Researcher: Which surface does this nanobody cover on its target, an acyl carrier protein from an unclassified Pseudomonas?

Target sequence: MNATPLAVIADYFLREPNELLPHLHLIDDLGADSLEILEITEALNERLGIDIPERQLAHIRTVGELCALAHSQIR

Starting nanobody: QVQLVESGGGLVQAGGSLRLSCAASRRTARIDAMAWFRQAPGKEREFVAKIEWIGSSTTYGDSVKGRFTISRDKGKNTVYLQMDSLKPEDTAVYYCAARVRIRLSGVVEELVYWGQGTQVTVSS

The two are predicted to dock like this:
């Protein structure tokens, strides 16, 4: 089953993908804490078969940025 | 589980102002909305205001429109109710509520958590 980064993130927040606009901040808008960001990242790695570098995660603030990072790890 | 703690209640003269706060325990990537309700003695609980978590869209009860403002702190799980032009009929216990989404056995469900309430008394 193929999932997109957006679909994985939306599922984590129990929202539809169309509710998660790219500019929304994971912490400020969606209310995630550092543990939850780690959980989202693990879900992305598992569902997409990728390995997001932990150092690059420190620069991620928005849905769009996390999607772009996850996309860069596919293939 | 979400715990909600209200504060800021008290005694105020008619025409005055109060600001209520409600802090939600951290666990909350799945908060859908937060709201204020109130209940005066012998009356049914009344909707006061709601704020949607994404987009910060607000809704108000008819009796408080134009006088009360709900807001939230981004980056914190705290909502506020600014109450201006207070009237004796605003006297009530004010309750914070949070609507939360959870996944239970593969199904997304909504739950509502309630705070303990804070007393607001408006004297004439």
């Amino acid at each position: 089953m193929n999932a997109t980064p957006l679909a994985v993130i939306a599922d984590y927040f129990l929202r539809e993908p169309n509710e998660l606009l790219p500019h929304l901040h994971l912490i400020d808008d969606l209310g995630a804490d550092s543990l939850e960001i780690l959980e989202i990242t693990e879900a992305l790695n598992e569902r997409l078969g990728i390995d997001i570098p932990e150092r690059q995660l420190a620069h991620i603030r928005t849905v769009g940025e996390l999607c772009a990072l996850a996309h860069s790890q596919i293939r | 589980q979400v715990q909600l703690v209200e504060s800021g209640g008290g005694l105020v003269q008619a025409g005055g102002s109060l600001r209520l706060s409600c802090a939600a325990s951290r666990r909350t990537a799945r908060i859908d909305a937060m709201a204020w309700f109130r209940q005066a003695p012998g009356k049914e609980r009344e909707f006061v205001a709601k704020i949607e978590w994404i987009g910060s869209s607000t809704t108000y009860g008819d009796s408080v429109k134009g006088r009360f403002t709900i807001s939230r702190d981004k980056g914190k799980n705290t909502v506020y109710l600014q109450m201006d032009s207070l009237k004796p009929e605003d006297t009530a216990v004010y309750y914070c509520a949070a609507r939360v989404r959870i996944r239970l056995s593969g199904v997304v469900e909504e739950l509502v958590y309630w705070g303990q309430g804070t007393q607001v008394t408006v004297s004439s």

Modeller: It covers target residues D11 to R15, L24, and the acidic stretch from D28 to E36. Numbering is sequential along each chain, with no antibody scheme. All structures and outcomes here are computed predictions, untested by experiment.

Researcher: Should I prioritize W to H at position 53 with I to Q at position 54?

Modeller: No, predicted binding falls. In CDR2, W53 grazes target R15 and D29, while I54 rests against R15, L24 and L30. The variant cannot be placed reliably. Polar glutamine may suit those leucines poorly, though either substitution could be responsible.

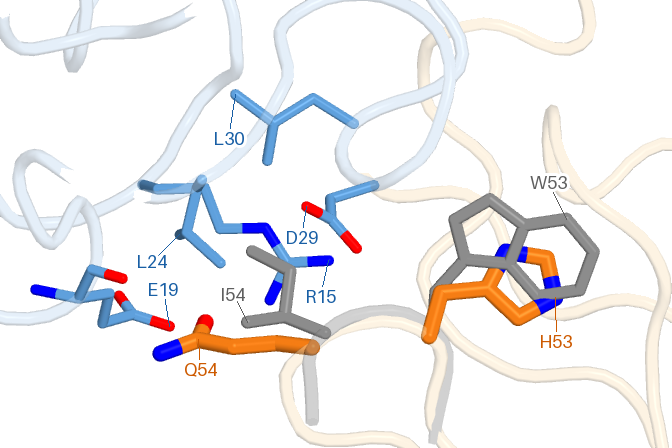
Substitutions at 53 and 54, overlaid on the earlier pose near target R15, L24 and L30, with old side chains gray, new ones orange and target residues blue. Only one of the repeated predictions is pictured each time, with dashes for its possible hydrogen bonds; the text counts only contacts that most of the models share.

Researcher: Would you expect A to S at position 29, I to P at 54, G to Q at 55 and V to T at 112 to help?

Modeller: Yes, they should help, and this becomes the best design so far. In CDR1, S29 keeps alanine's contact with target F13, and its hydroxyl bonds to E36, where alanine used its backbone. P54 stays on target L24 and L30, trading R15 for D29. Framework R72 gains a hydrogen bond to the target's D29 backbone. Positions 55 and 112 make no lasting contact, and no substitution can be credited alone.

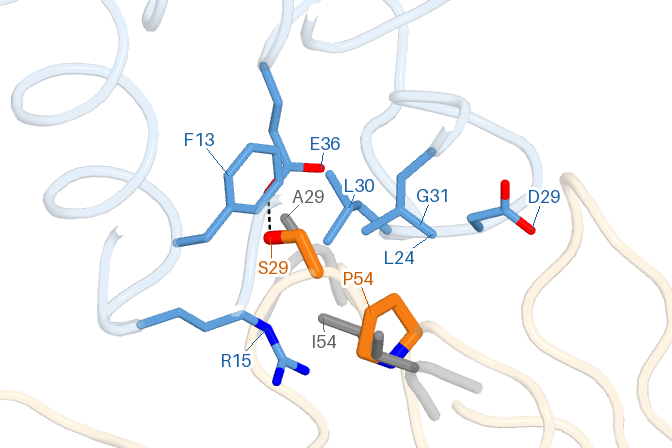
Substitutions at 29 and 54 near target F13, L24, D29, L30 and E36.

Researcher: R to Y at position 30 with I to W at 102: gain, loss or wash?

Modeller: A predicted loss, with the pose uncertain. R30 hydrogen-bonds to the backbone of target Y12 and lies against L14, which I102 in CDR3 only brushes. Rigid rings may fit badly here, and tyrosine may not reproduce arginine's bond.

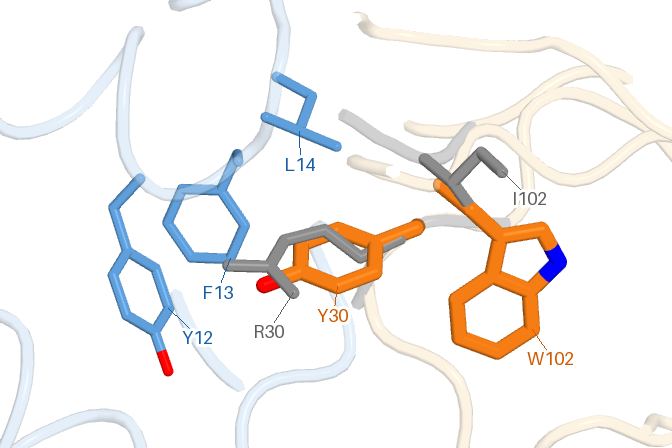
Substitutions at 30 and 102 near target Y12, F13 and L14.

Researcher: How do R to Q at position 27, R to Y at 30, I to N at 31 and R to N at 101 compare with the best design so far?

Modeller: They probably underperform it by far, and no dependable pose emerges. R27 only skims target D33 and E36, and I31 holds R15 through its backbone. However, R30 and R101 both cover target L14 and bond to nearby backbone, so replacing both plausibly costs the most.

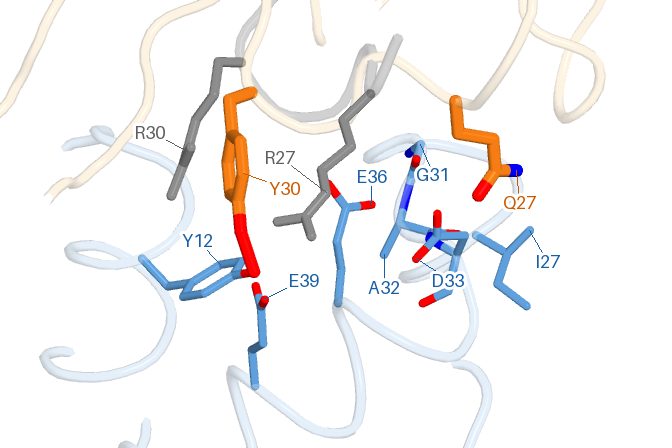
Substitutions at 27 and 30 near target Y12, D33 and E36.

Researcher: Is the variant with R to T at position 27 and P to R at 54 predicted to bind better?

Modeller: No, it is predicted to be much worse, with no clear placement. R27 has little contact to lose, whereas P54 sits against target L24, D29 and L30. A long, positive side chain among leucines and near target R15 is the likelier problem.

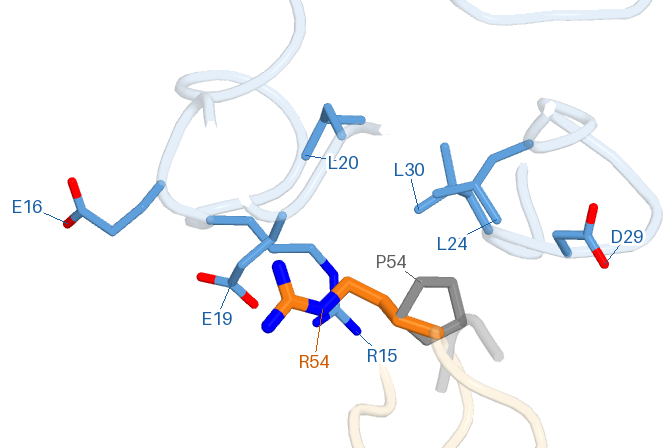
P to R at position 54, overlaid on the earlier pose near target R15, L24 and L30.

Researcher: Does R to G at position 30 with Q to G at 55 deserve priority?

Modeller: No, predicted binding drops and the pose is unresolved. Q55 has no stable partner, but glycine at 30 removes the side chain reaching target Y12 and L14. It may also loosen CDR1.

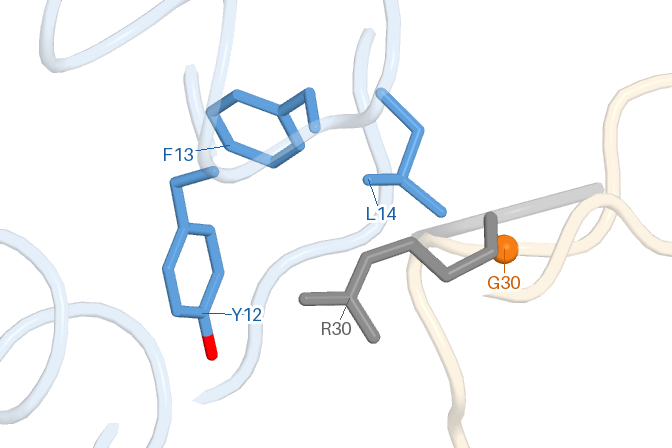
R to G at position 30 near target Y12, F13 and L14.

Researcher: Would R to K at position 101 with R to I at 103 help engagement?

Modeller: No, they should hinder it, and the binder's position becomes doubtful. R101 bonds to the backbone of target L14, while R103 leans on L14 and forms a salt bridge with D11. Lysine keeps the charge but offers fewer hydrogen-bond donors, and isoleucine cannot form a salt bridge.

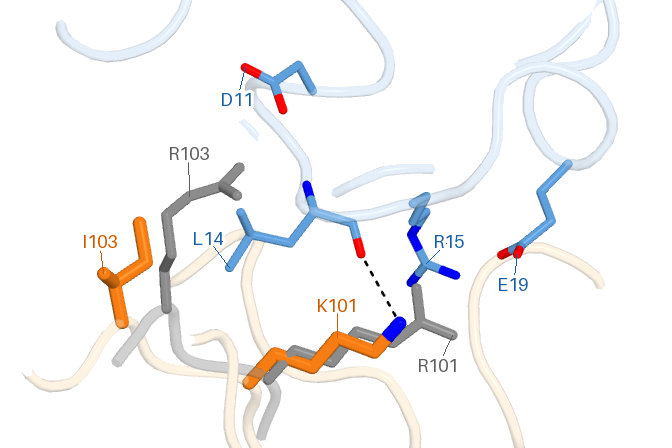
Substitutions at 101 and 103 near target D11, L14 and R15.

Researcher: Quick check on D to L at position 32 with I to L at 102: gain, loss or wash?

Modeller: A predicted wash, so neither is kept. Before and after, position 32 just grazes target R15 and position 102 grazes L14. Binder R101 no longer sits close to the like charge of target R15, but V108 loses contact with L14, and these effects may cancel.

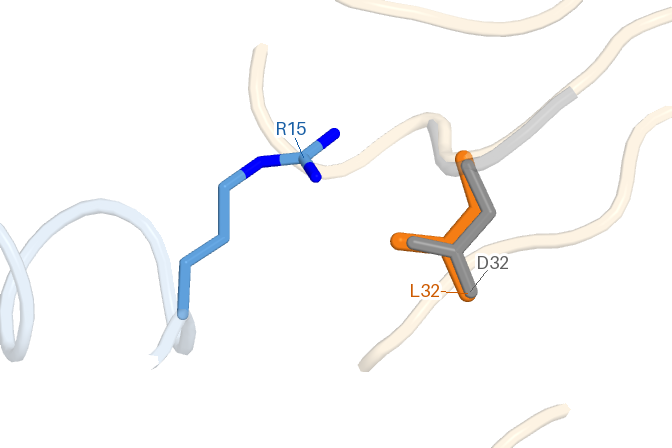
D to L at position 32 beside target R15.

Researcher: Evaluate S to K at position 29 with R to I at 103 against the best design so far.

Modeller: It probably falls far short, with no trustworthy pose. S29 fits against target F13 while bonding to E36. Lysine complements that acid in charge but may be too long for the space, and the bridge from R103 to target D11 goes too.

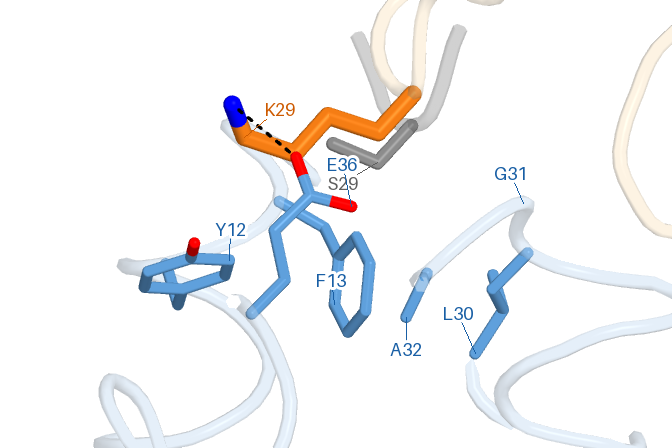
S to K at position 29 near target F13, G31 and E36.

Researcher: Is S to D at position 29 with R to Y at 103 predicted to be better?

Modeller: No, far worse is the prediction, and the placement is unreliable. Aspartate replaces a hydrogen-bond donor to target E36 with a potentially repelling charge, while tyrosine lacks the charge that pairs with target D11.

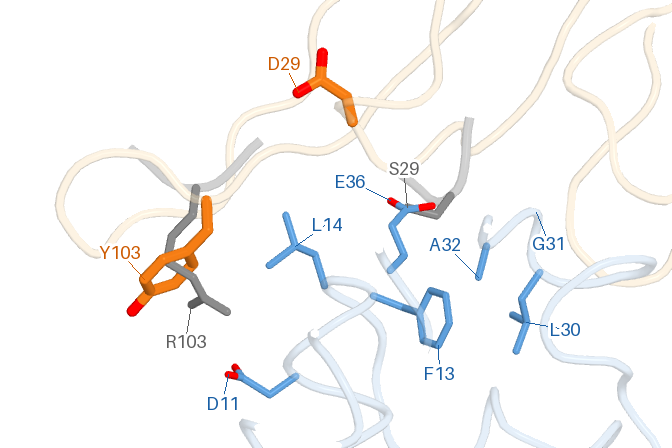
Substitutions at 29 and 103, overlaid on the earlier pose near target D11, F13 and E36.

Researcher: Should I prioritize R to T at position 27 with I to V at 102?

Modeller: Yes, predicted binding rises, making this the best design so far. Where arginine only skimmed target D33 and E36, T27 settles against both and hydrogen-bonds to E36. V102 brushes target L14 as isoleucine did, so threonine is the likelier contributor. That also points to R54 as the problem in the earlier variant carrying T27.

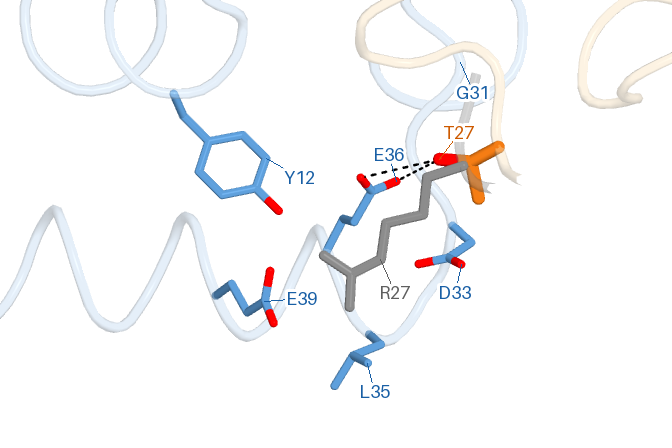
R to T at position 27 near target D33 and E36.

Researcher: Would you expect I to A at position 31 with S to L at 105 to help?

Modeller: No, they should hinder engagement. Position 31 keeps its backbone bond to target R15, and 105 makes no persistent contact either way. The contacts do not explain the decline.

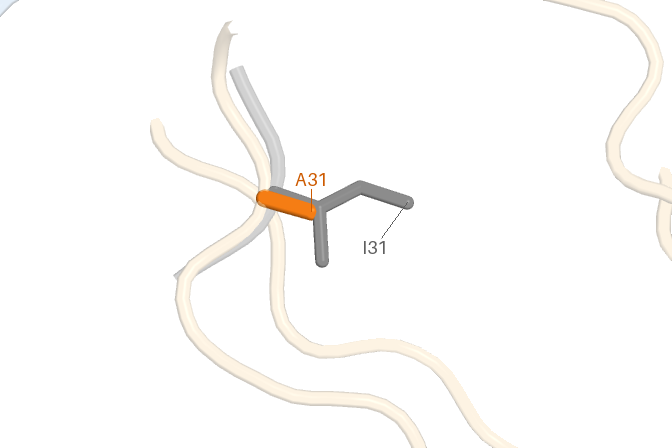
I to A at position 31, with no target residue near enough to be drawn.

Researcher: I to Y at position 31 with D to N at 32: gain, loss or wash?

Modeller: A predicted gain, and both join the best design so far. Y31 keeps the backbone bond to target R15, and N32 grazes it as aspartate did. These unchanged contacts give no reason, though the substitutions might support the loop's shape.

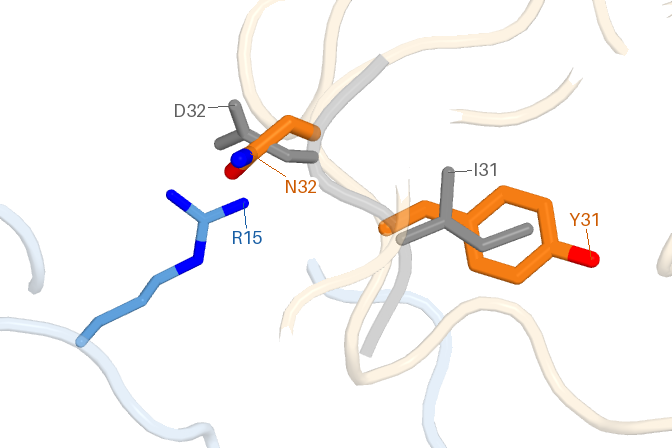
Substitutions at 31 and 32 beside target R15.

Researcher: How does a variant with T to N at position 28, R to N at 30, Y to E at 31 and R to Y at 103 compare?

Modeller: It probably does much worse, and its pose is unsettled. T28 and Y31 use their backbones to bond to target G31 and R15, which other residues could also do. Losing the reach of R30 to target Y12, F13 and L14, and of R103 to D11, seems more damaging.

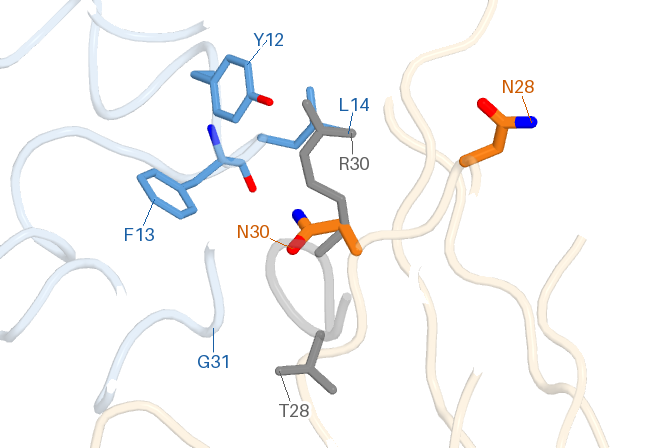
Substitutions at 28 and 30, overlaid on the earlier pose near target Y12, F13, L14 and G31.

Researcher: Is T to Y at position 27 with S to L at 29 predicted to be the better binder?

Modeller: No, it is predicted to be far worse, without a credible pose. T27 and S29 both offer short hydroxyl side chains to target E36. Bulkier replacements probably lose those bonds and may push S29's backbone position away from its partner, target G31.

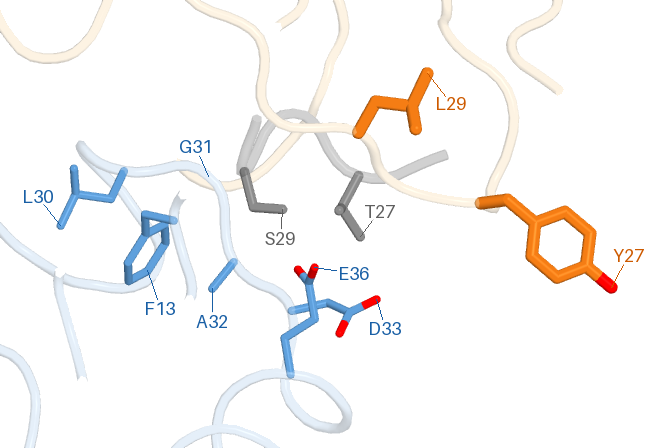
Substitutions at 27 and 29, overlaid on the earlier pose near target F13, G31, D33 and E36.

Researcher: Should I prioritize S to A at position 29, Y to F at 31, N to S at 32 and P to F at 54?

Modeller: No, predicted binding falls sharply. A29 retains target F13 and G31 but loses the bond to E36, while 31 and 32 keep their contacts with R15. F54 stays on target L24 and L30, adding R15 and L20 but leaving D29. Its broader contact does not rescue the combination.

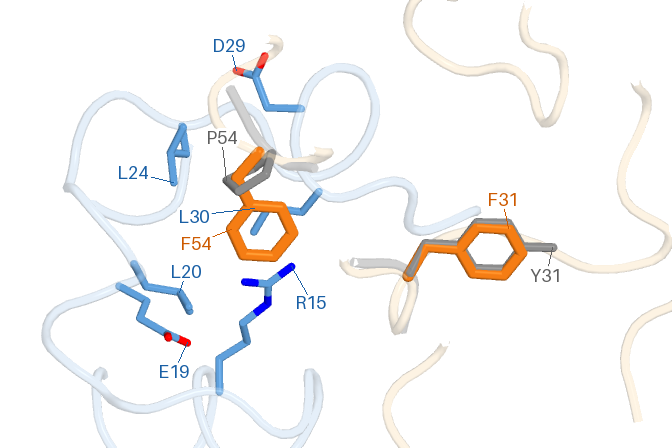
Substitutions at 31 and 54 near target R15, L20, L24 and L30.

Researcher: Would P to I at position 54 with R to I at 103 help engagement?

Modeller: No, they should hinder it greatly, leaving the pose uncertain. The variant gives up proline's fit on target L24, D29 and L30, along with the salt bridge to D11. Isoleucine contacted those leucines in the starting design, so the harm may lie more at 103.

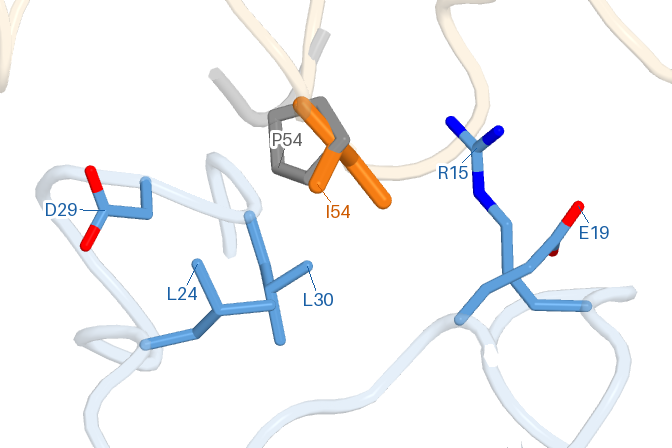
P to I at position 54, overlaid on the earlier pose near target L24, D29 and L30.

Researcher: Which design comes out best overall?

Modeller: The one carrying T27, S29, Y31, N32, P54, Q55, V102 and T112. It is predicted to bind far better than the start, with moderate confidence in its interface.

Final sequence: QVQLVESGGGLVQAGGSLRLSCAASRTTSRYNAMAWFRQAPGKEREFVAKIEWPQSSTTYGDSVKGRFTISRDKGKNTVYLQMDSLKPEDTAVYYCAARVRVRLSGVVEELTYWGQGTQVTVSS

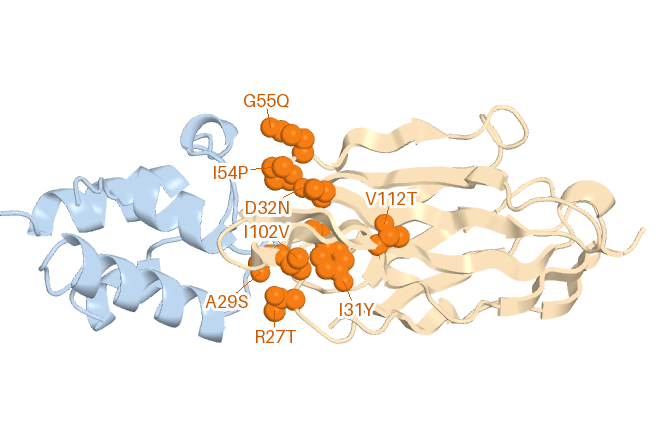
The final complex, with the target pale blue, the binder pale orange and side chains that differ from the start as orange spheres.

Researcher: What does this target want from a binder?

Modeller: The predictions favor small hydroxyl side chains at binder positions 27 and 29, facing target E36, and compact proline at 54 against target L24 and L30. They favor arginines at 30, 101 and 103, which surround target L14 and bond to nearby backbone or D11. Binder positions 28, 29 and 31 add backbone bonds, with tyrosine preferred at 31 for unclear reasons. Framework R72 and K74, never varied, hold target D28 and D29.

The predictions disfavor bulk or charge at 29, large or polar residues at 54, and replacing those three arginines. Since every variant combines substitutions, each preference remains an inference.